Biochemist: The target is an MmcQ/YjbR family DNA-binding protein from Pseudomonadota: MPKSHDTVHAALKKFGLALPGAHSKSPWPEHDDLAVKDKTFAFMSVAGRPLHISCKLTVSRDEVLKMPFAKPTAYGLGKSGWVSMDFEGVDKPPAELLKRLLLESYRVVAPKKLVAQLEAEQPWTRMGVVR

The starting minibinder is: NEDIEELEELIEALPQDSPKRLSKDAMERIEELIKKLIRKAGGSNEKELEKMAKSIHEAMVKFSVNSDDDDDDDDDDAKDELAMMLMFFLKYIQ

Predicted structure:
Amino acid sequence: MPKSHDTVHAALKKFGLALPGAHSKSPWPEHDDLAVKDKTFAFMSVAGRPLHISCKLTVSRDEVLKMPFAKPTAYGLGKSGWVSMDFEGVDKPPAELLKRLLLESYRVVAPKKLVAQLEAEQPWTRMGVVR
Amino acid sequence: NEDIEELEELIEALPQDSPKRLSKDAMERIEELIKKLIRKAGGSNEKELEKMAKSIHEAMVKFSVNSDDDDDDDDDDAKDELAMMLMFFLKYIQ
């Protein structure tokens, strides 16, 4: 597994935990997930393993599914907007894209009050921009 | 494996329709299948499997309790969470 996966994992975790009310949630032995108000908005692999991340994408789903690392999440979850992204065999996972997808998933999952707080403090997030 | 196939069918049913909560029969059958699969796996990773089973149980209890109709999208999120947990359990046990 390339070292870049751990670098991207750390960047995604740092970015995701900075979102209002975000916290780690690790009910799984091999998962390092991100949640808000106990609702998971990203299912993510642990550091030291090939990067895998699943996000709920109601806006970017069709565009992201054109990418070779993306598949609809199994068992009908893809119909709810969940997309699973597997980077095993990929040298450098696209950290900036994945931050934008984390933001989209957060905006879908989080309580409306927290999304409004985020967008008031960081208006560019309303358009899916990360800084 | 017939138990794995049955659990997969139960998982696929979760996001399909919009029941407000997990049925008692489905909850009992899912728990029965999880216990069977853990016993078949033996002791090689039993501690990790028991942790996953406990988390799944807690998610099923949360989904089986009545939710007020005034809650936004909470029912859809609970179904998604449970389905994801069961999917990862199946990946881990195989």
């Amino acid at each position: 597994m390339p070292k870049s996966h751990d670098t991207v994992h750390a960047a995604l975790k740092k970015f995701g935990l900075a979102l209002p009310g975000a916290h780690s949630k690790s009910p799984w032995p091999e998962h390092d997930d991100l949640a808000v108000k106990d609702k998971t908005f990203a299912f993510m692999s642990v550091a030291g393993r090939p990067l895998h991340i699943s996000c709920k994408l109601t806006v970017s789903r069709d565009e992201v599914l054109k990418m070779p690392f993306a598949k609809p999440t199994a068992y009908g979850l893809g119909k709810s907007g969940w997309v699973s992204m597997d980077f095993e065999g990929v040298d450098k996972p696209p950290a900036e894209l994945l931050k934008r997808l984390l933001l989209e998933s957060y905006r879908v999952v989080a309580p409306k009050k927290l999304v409004a707080q985020l967008e008031a403090e960081q208006p560019w997030t309303r358009m899916g921009v990360v800084r | 494996n017939e138990d794995i196939e049955e659990l997969e069918e139960l998982i696929e049913a979760l996001p399909q329709d919009s029941p407000k909560r997990l049925s008692k029969d489905a909850m009992e059958r899912i728990e029965e299948l999880i216990k069977k699969l853990i016993r078949k796996a033996g002791g090689s990773n039993e501690k990790e499997l028991e942790k996953m089973a406990k988390s799944i149980h807690e998610a099923m209890v949360k989904f089986s309790v009545n939710s007020d109709d005034d809650d936004d999208d909470d029912d859809d999120d609970a179904k998604d969470e449970l389905a994801m947990m069961l999917m990862f359990f199946l990946k881990y046990i195989q």

Structural biologist: All structures and binding changes here are computed predictions, not measurements.

Biochemist: What does p.Lys62Tyr/p.Asp77Trp/p.Lys91Ala do to the binder?

Structural biologist: Predicted binding is about the same, so the start remains the incumbent. Position 62 in helix 3 loses its salt bridge to target Asp38. In helix 4, Trp77 still touches target Lys39 but cannot pair with its charge or Lys56's, while position 91 makes no steady contact.

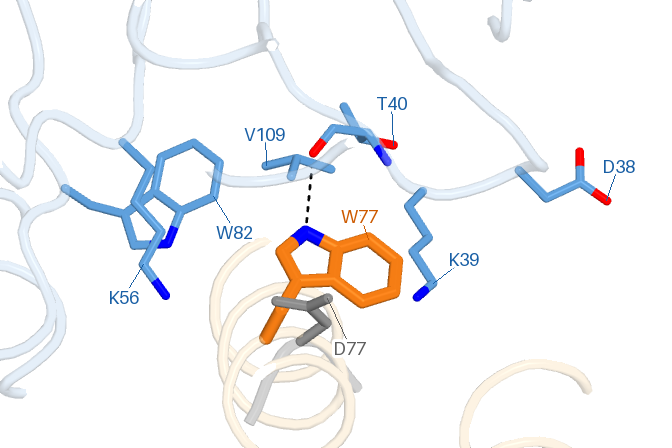
Binder p.Asp77Trp near target Lys39 and Lys56, with the old side chain gray, the new orange and target residues blue. These views use one predicted model apiece and draw its polar contacts as dashes; only those that persist from model to model count as bonds in the text.

Biochemist: And p.Met52Val/p.Asp72Trp/p.Lys91Ser?

Structural biologist: It performs similarly in silico and is not kept. The shorter Val52 in helix 3 retains target Trp28 but loses Pro29, while the binder's loop gains contact with target Lys39 through Trp72.

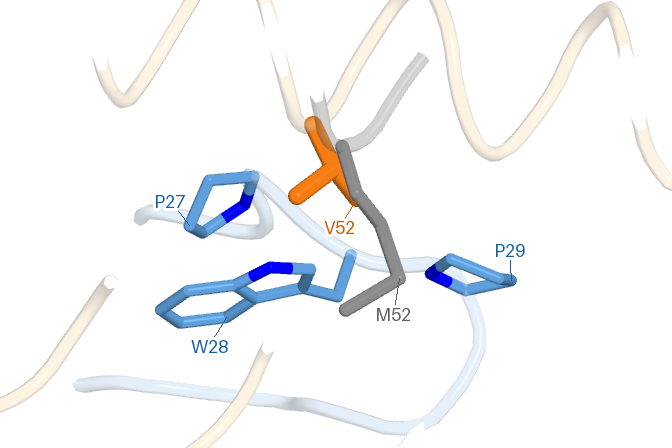
Binder p.Met52Val near target Trp28 and Pro29.

Biochemist: What about p.Asp80Tyr/p.Lys91Leu?

Structural biologist: It is expected to be a far weaker binder. Asp80 in helix 4 normally forms a salt bridge with target Lys56 and hydrogen bonds with Ser80 and Trp82. Losing that carboxylate may be costly, but the variant cannot be placed reliably, so its contacts are unknown.

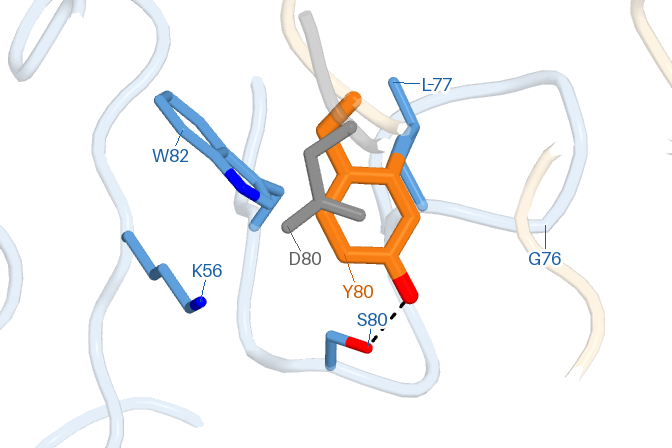
Binder p.Asp80Tyr near target Lys56, Ser80 and Trp82.

Biochemist: How does p.Glu12Leu/p.Asp74Glu fare?

Structural biologist: Predicted binding hardly changes, and the incumbent stays. Either residue at position 12 in helix 1 rests against target Tyr75. Loop residue 74 still touches target Lys39, though without its salt bridge.

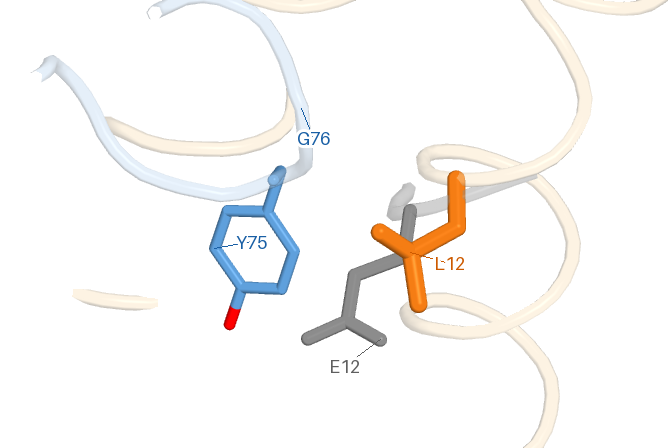
Binder p.Glu12Leu near target Tyr75 and Gly76.

Biochemist: And p.Glu12Thr/p.Met85Tyr?

Structural biologist: It is predicted to improve binding and becomes the incumbent. In helix 4, Met85 reaches only target Trp28, whereas Tyr85 also meets Pro27 and Phe43. Thr12 only grazes target Tyr75, so a ring settling among the target's rings is the likelier cause, though neither mutation is isolated.

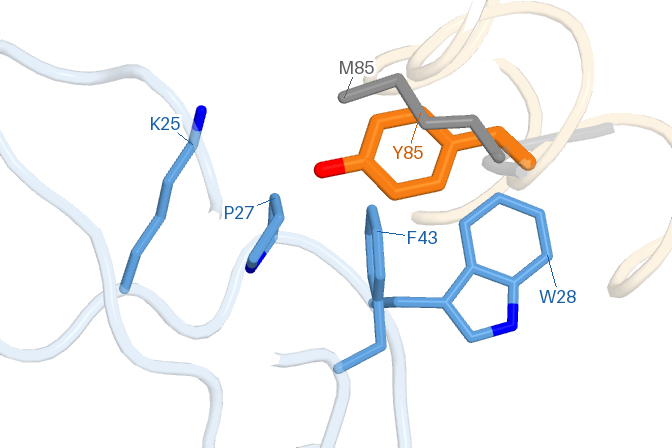
Binder p.Met85Tyr near target Pro27, Trp28 and Phe43.

Biochemist: What happens with p.Thr12Tyr/p.Asp80Lys?

Structural biologist: It underperforms the incumbent in silico. Tyr12 makes fuller contact with target Tyr75, but Lys80 loses the hydrogen bond to target Trp82 and puts a positive charge beside Lys56. That again suggests an acid suits position 80.

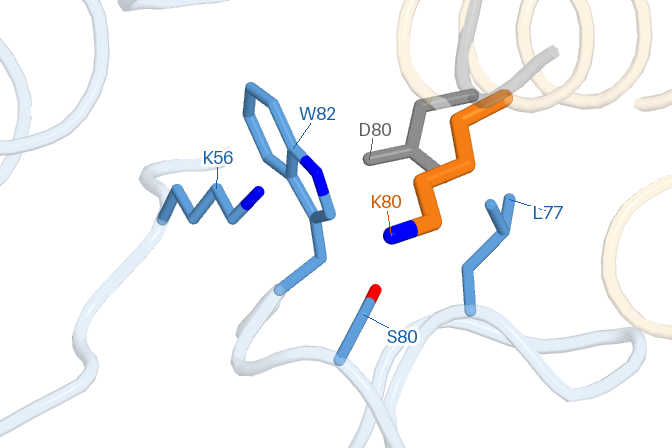
Binder p.Asp80Lys near target Lys56 and Trp82.

Biochemist: And p.Glu8Phe/p.Asp77Glu?

Structural biologist: It is expected to bind about equally and is set aside. Phe8 in helix 1 keeps contact with target Tyr75 but forfeits the hydrogen bond. The longer Glu77 shifts its salt bridge from target Lys39 to Lys56 and reaches Val109.

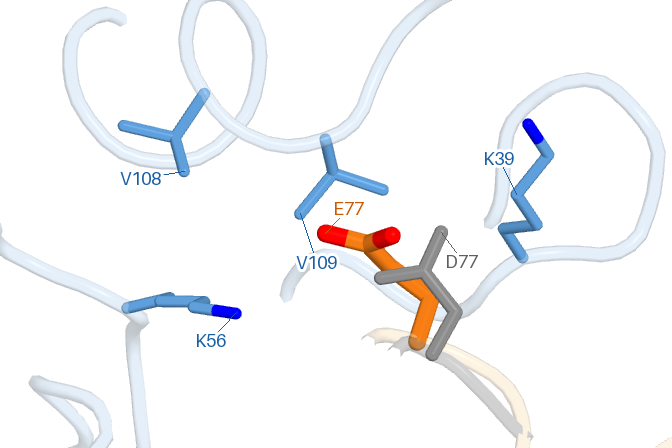
Binder p.Asp77Glu near target Lys39, Lys56 and Val109.

Biochemist: What about p.Ile56Gln/p.Asp74Glu?

Structural biologist: It is predicted to impair binding. Glu74 preserves the salt bridge to target Lys39. However, Ile56 in helix 3 lies against target Trp28, which the polar Gln56 scarcely reaches, and binder Phe89 loses that ring too. Poorer hydrophobic cover is a plausible cause.

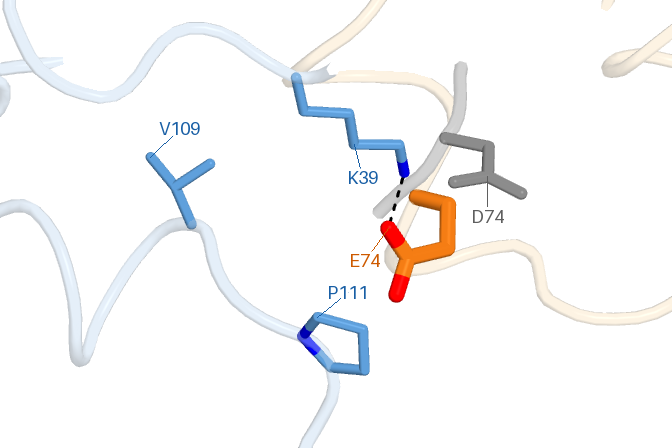
Binder p.Asp74Glu near target Lys39.

Biochemist: How does p.Met84Ser/p.Phe89Met compare?

Structural biologist: It greatly underperforms in silico. Met84 in helix 4 nestles among target Phe43, Thr73, Leu77 and Trp82; the small, polar serine retains only Phe43. Position 89, in the same helix, loses target Trp28. Either loss of packing could matter.

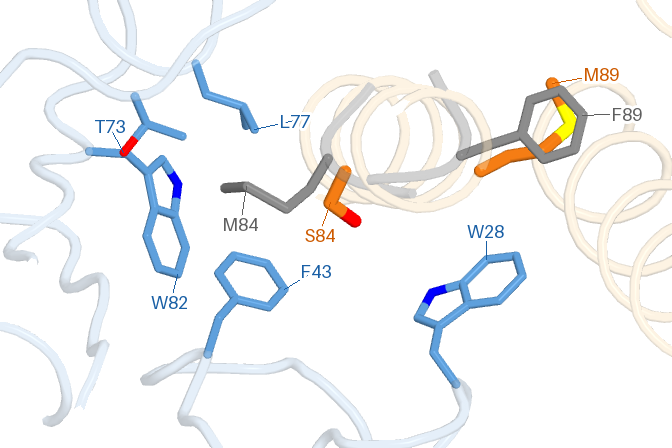
Binder p.Met84Ser/p.Phe89Met near target Trp28, Phe43 and Leu77.

Biochemist: And p.Ile11Leu/p.Met87Leu?

Structural biologist: It is expected to be a stronger binder and is carried forward. Leu11 in helix 1 keeps target Tyr75, while Leu87 in helix 4 keeps target Ala74 and Tyr75 but drops Thr73. Binder Leu90 now joins them, suggesting a better hydrophobic fit around that tyrosine.

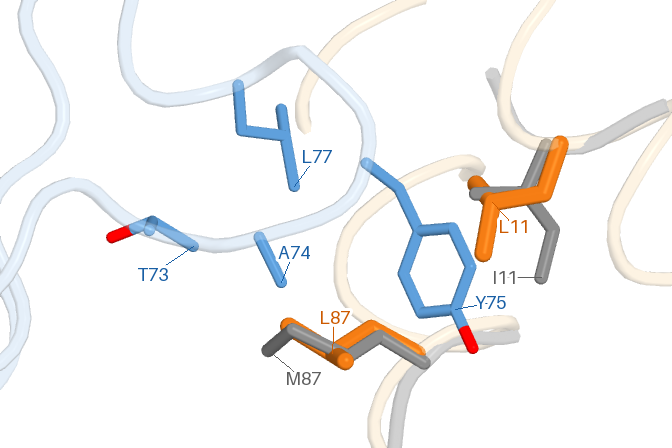
Binder p.Ile11Leu/p.Met87Leu near target Ala74 and Tyr75.

Biochemist: What does p.Pro15Ala/p.Lys51Gln do?

Structural biologist: It outperforms the incumbent in silico and replaces it. Position 15 in helix 1 switches from target Gly76 to Leu77. Position 51 in helix 3 moves its hydrogen bond from the backbone of target Ser26 to that of Pro27, keeping Pro29 but losing Trp28. Alanine's preference for helices might also help.

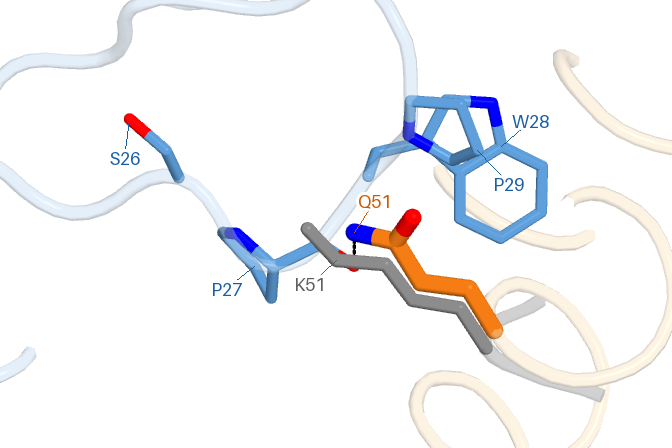
Binder p.Lys51Gln near target Ser26, Pro27 and Pro29.

Biochemist: And p.Glu48Ile/p.Leu90Val?

Structural biologist: Predicted binding is roughly level, so neither is kept. Position 48 in helix 3 loses both its contact with target Pro29 and its like-charge approach to Glu30, effects that may cancel. In helix 4, the shorter Val90 only brushes target Tyr75.

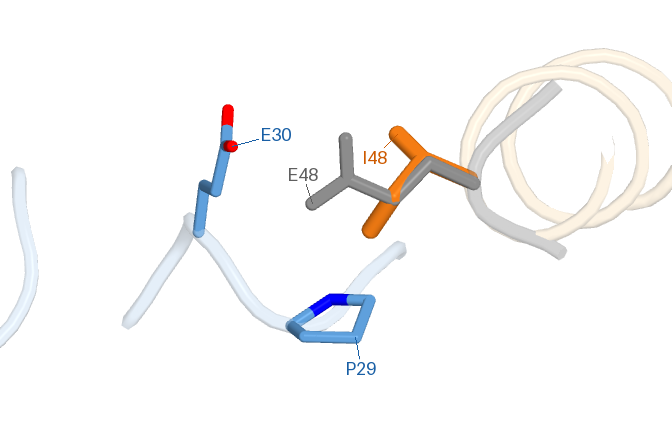
Binder p.Glu48Ile near target Pro29 and Glu30.

Biochemist: What about p.Tyr85Leu/p.Phe88His?

Structural biologist: It is expected to be a weaker binder. Both helix 4 positions keep their target partners: Pro27 and Trp28 for 85, and Trp28, His31 and Phe43 for 88. Smaller or more polar side chains may cover this patch less well, and binder Ile56 and Phe89 lose target Trp28.

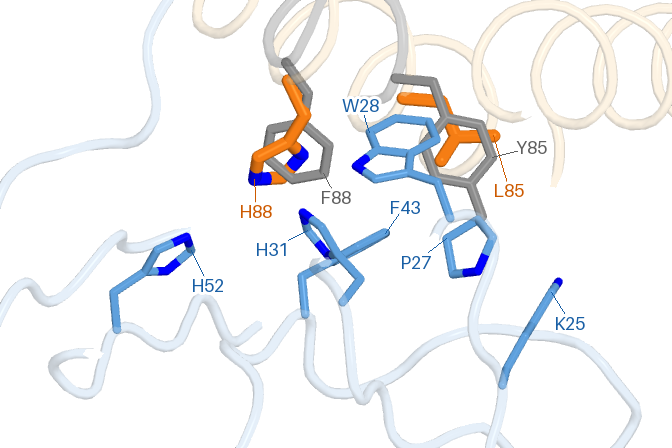
Binder p.Tyr85Leu/p.Phe88His near target Trp28, His31 and Phe43.

Biochemist: And p.Met84Tyr/p.Leu87Phe?

Structural biologist: It is predicted to impair binding severely. Both positions keep their partners, and Tyr84 even adds a hydrogen bond to target Ser54, so their contacts do not explain it. Rigid rings may disturb the fit elsewhere, as binder Met52 loses target Pro29 and binder Ile56 loses target Trp28.

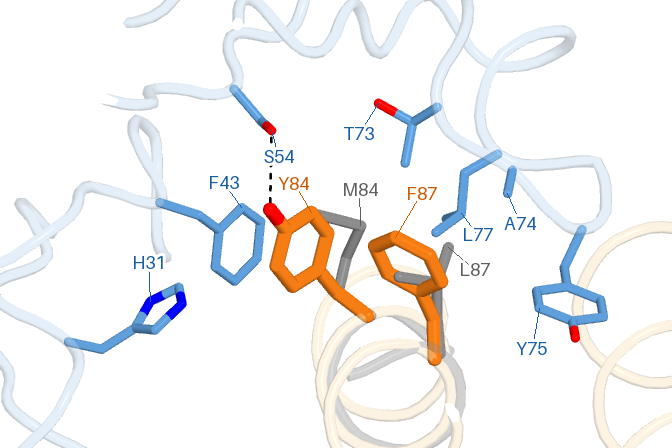
Binder p.Met84Tyr/p.Leu87Phe near target Phe43, Ser54 and Tyr75.

Biochemist: How does p.Glu9Gln/p.Met52Gln/p.Asp77Ser fare?

Structural biologist: It is predicted to improve binding and becomes the incumbent. Position 9 in helix 1 has no steady contact either way, and Gln52 keeps target Trp28 and Pro29. Ser77 still touches target Lys39, but binder positions 74 and 77 lose their salt bridges to it. Binder Glu48 no longer approaches target Glu30, perhaps easing repulsion, but the contacts give no clear explanation.

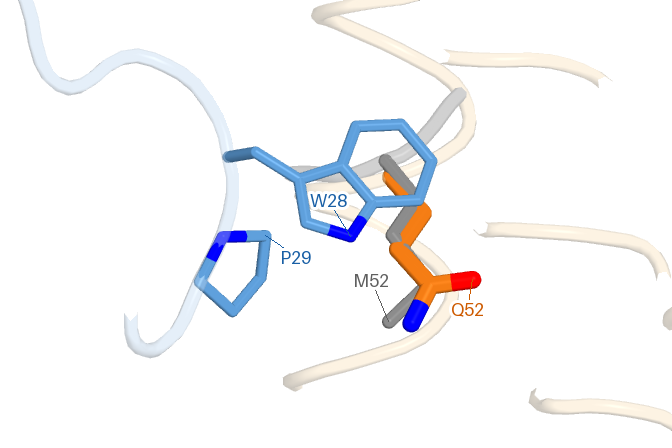
Binder p.Met52Gln near target Trp28 and Pro29.

Biochemist: And p.Leu22Ile/p.Leu90Val?

Structural biologist: It roughly ties in silico, leaving the incumbent in place. Loop residue 22 has no lasting target contact before or after, and Val90 again loosens the contact with target Tyr75 without evident cost.

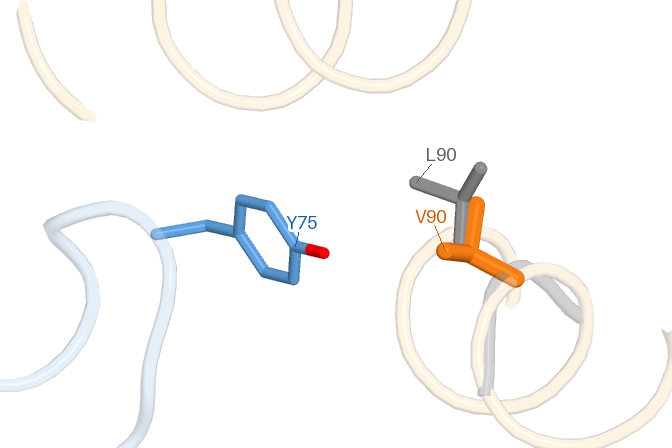
Binder p.Leu90Val near target Tyr75.

Biochemist: What happens with p.Ala83Arg/p.Tyr85Phe?

Structural biologist: It is expected to be a much weaker binder. Arg83 in helix 4 keeps target Leu77 and adds a hydrogen bond to Gly76's backbone, while Phe85 keeps target Pro27 and Trp28. However, binder Ala15 loses target Leu77, and binder Gln51 loses its hydrogen bond. Arginine's bulk or the missing hydroxyl could be responsible.

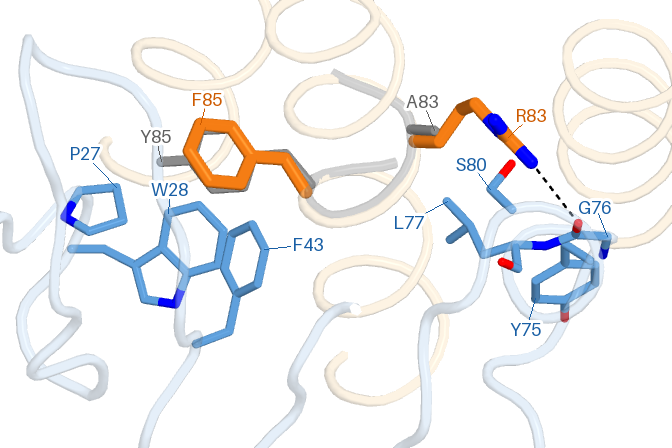
Binder p.Ala83Arg/p.Tyr85Phe near target Trp28, Gly76 and Leu77.

Biochemist: And p.Lys40Gln/p.Asp69Asn?

Structural biologist: Predicted binding is essentially unchanged, and the incumbent stays. Neither position 40 in helix 2 nor loop position 69 steadily contacts the target, with or without its charge.

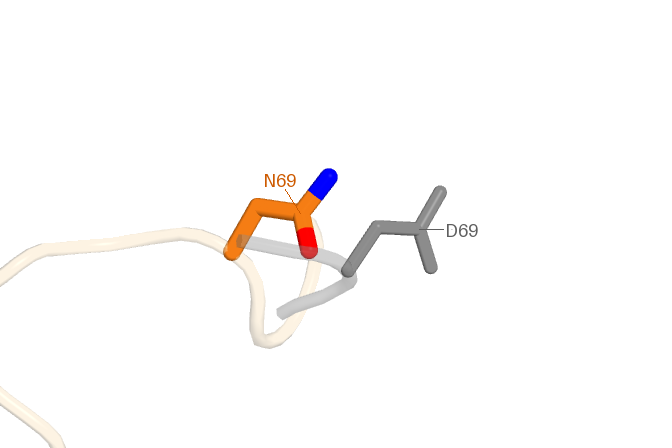
Binder p.Asp69Asn, with no target residue close enough to draw.

Biochemist: What about p.Ser55Thr/p.Tyr85Lys/p.Leu90Gln?

Structural biologist: It underperforms by a wide margin in silico. Ser55 in helix 3 touches target Trp28 and hydrogen-bonds to Pro27's backbone; threonine does neither. Lys85 loses target Pro27 and brings a positive charge near Lys25. These changes apparently outweigh Gln90's new hydrogen bond to target Tyr75.

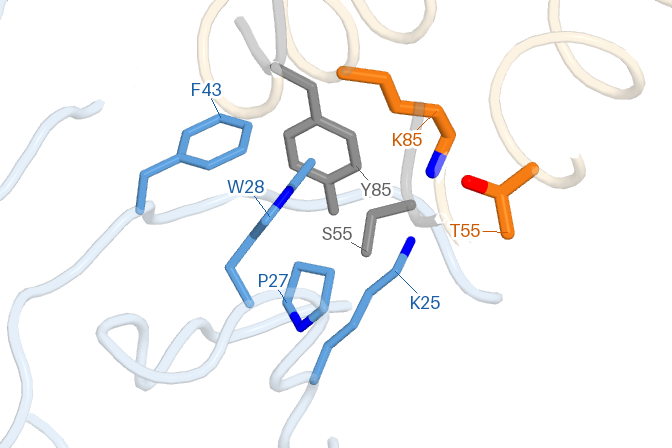
Binder p.Ser55Thr/p.Tyr85Lys near target Lys25, Pro27 and Trp28.

Biochemist: Which design comes out best overall?

Structural biologist: The incumbent, combining p.Glu12Thr/p.Met85Tyr, p.Ile11Leu/p.Met87Leu, p.Pro15Ala/p.Lys51Gln and p.Glu9Gln/p.Met52Gln/p.Asp77Ser. It is expected to be a far stronger binder than the start, with a confidently modelled interface. Its sequence is: NEDIEELEQLLTALAQDSPKRLSKDAMERIEELIKKLIRKAGGSNEKELEQQAKSIHEAMVKFSVNSDDDDDDDDDSAKDELAMYLLFFLKYIQ

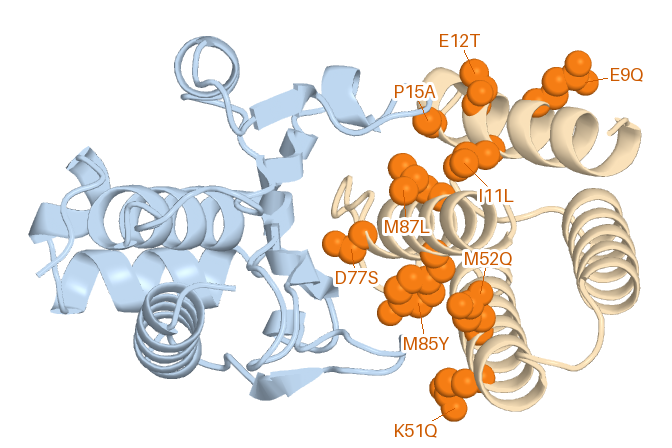
The final complex, with the target pale blue, the binder pale orange and side chains that differ from the start as orange spheres.

Biochemist: So what does this target want from a binder?

Structural biologist: The predictions favor close hydrophobic cover of its aromatic residues, although grouped mutations make each preference an inference. Helix 4 carries the core: a flexible Met84 against target Phe43 and Leu77, a small Ala83 alongside, and aromatic Tyr85, Phe88 and Phe89 around target Trp28. Binder Ile56 adds to that cover, while leucines at 11 and 87 suit target Tyr75.

Around that core, they favor Asp80 facing target Lys56 and Trp82, and Gln51 and Ser55 hydrogen-bonding to the backbone of target Pro27. Salt bridges from binder positions 62, 74 and 77 appear dispensable. They disfavor variants that remove the acid at 80, put serine or tyrosine at 84, enlarge 83 to arginine, add positive charge at 85, or make 56 or 88 polar. An extra hydrogen bond does not appear to rescue a poorer fit.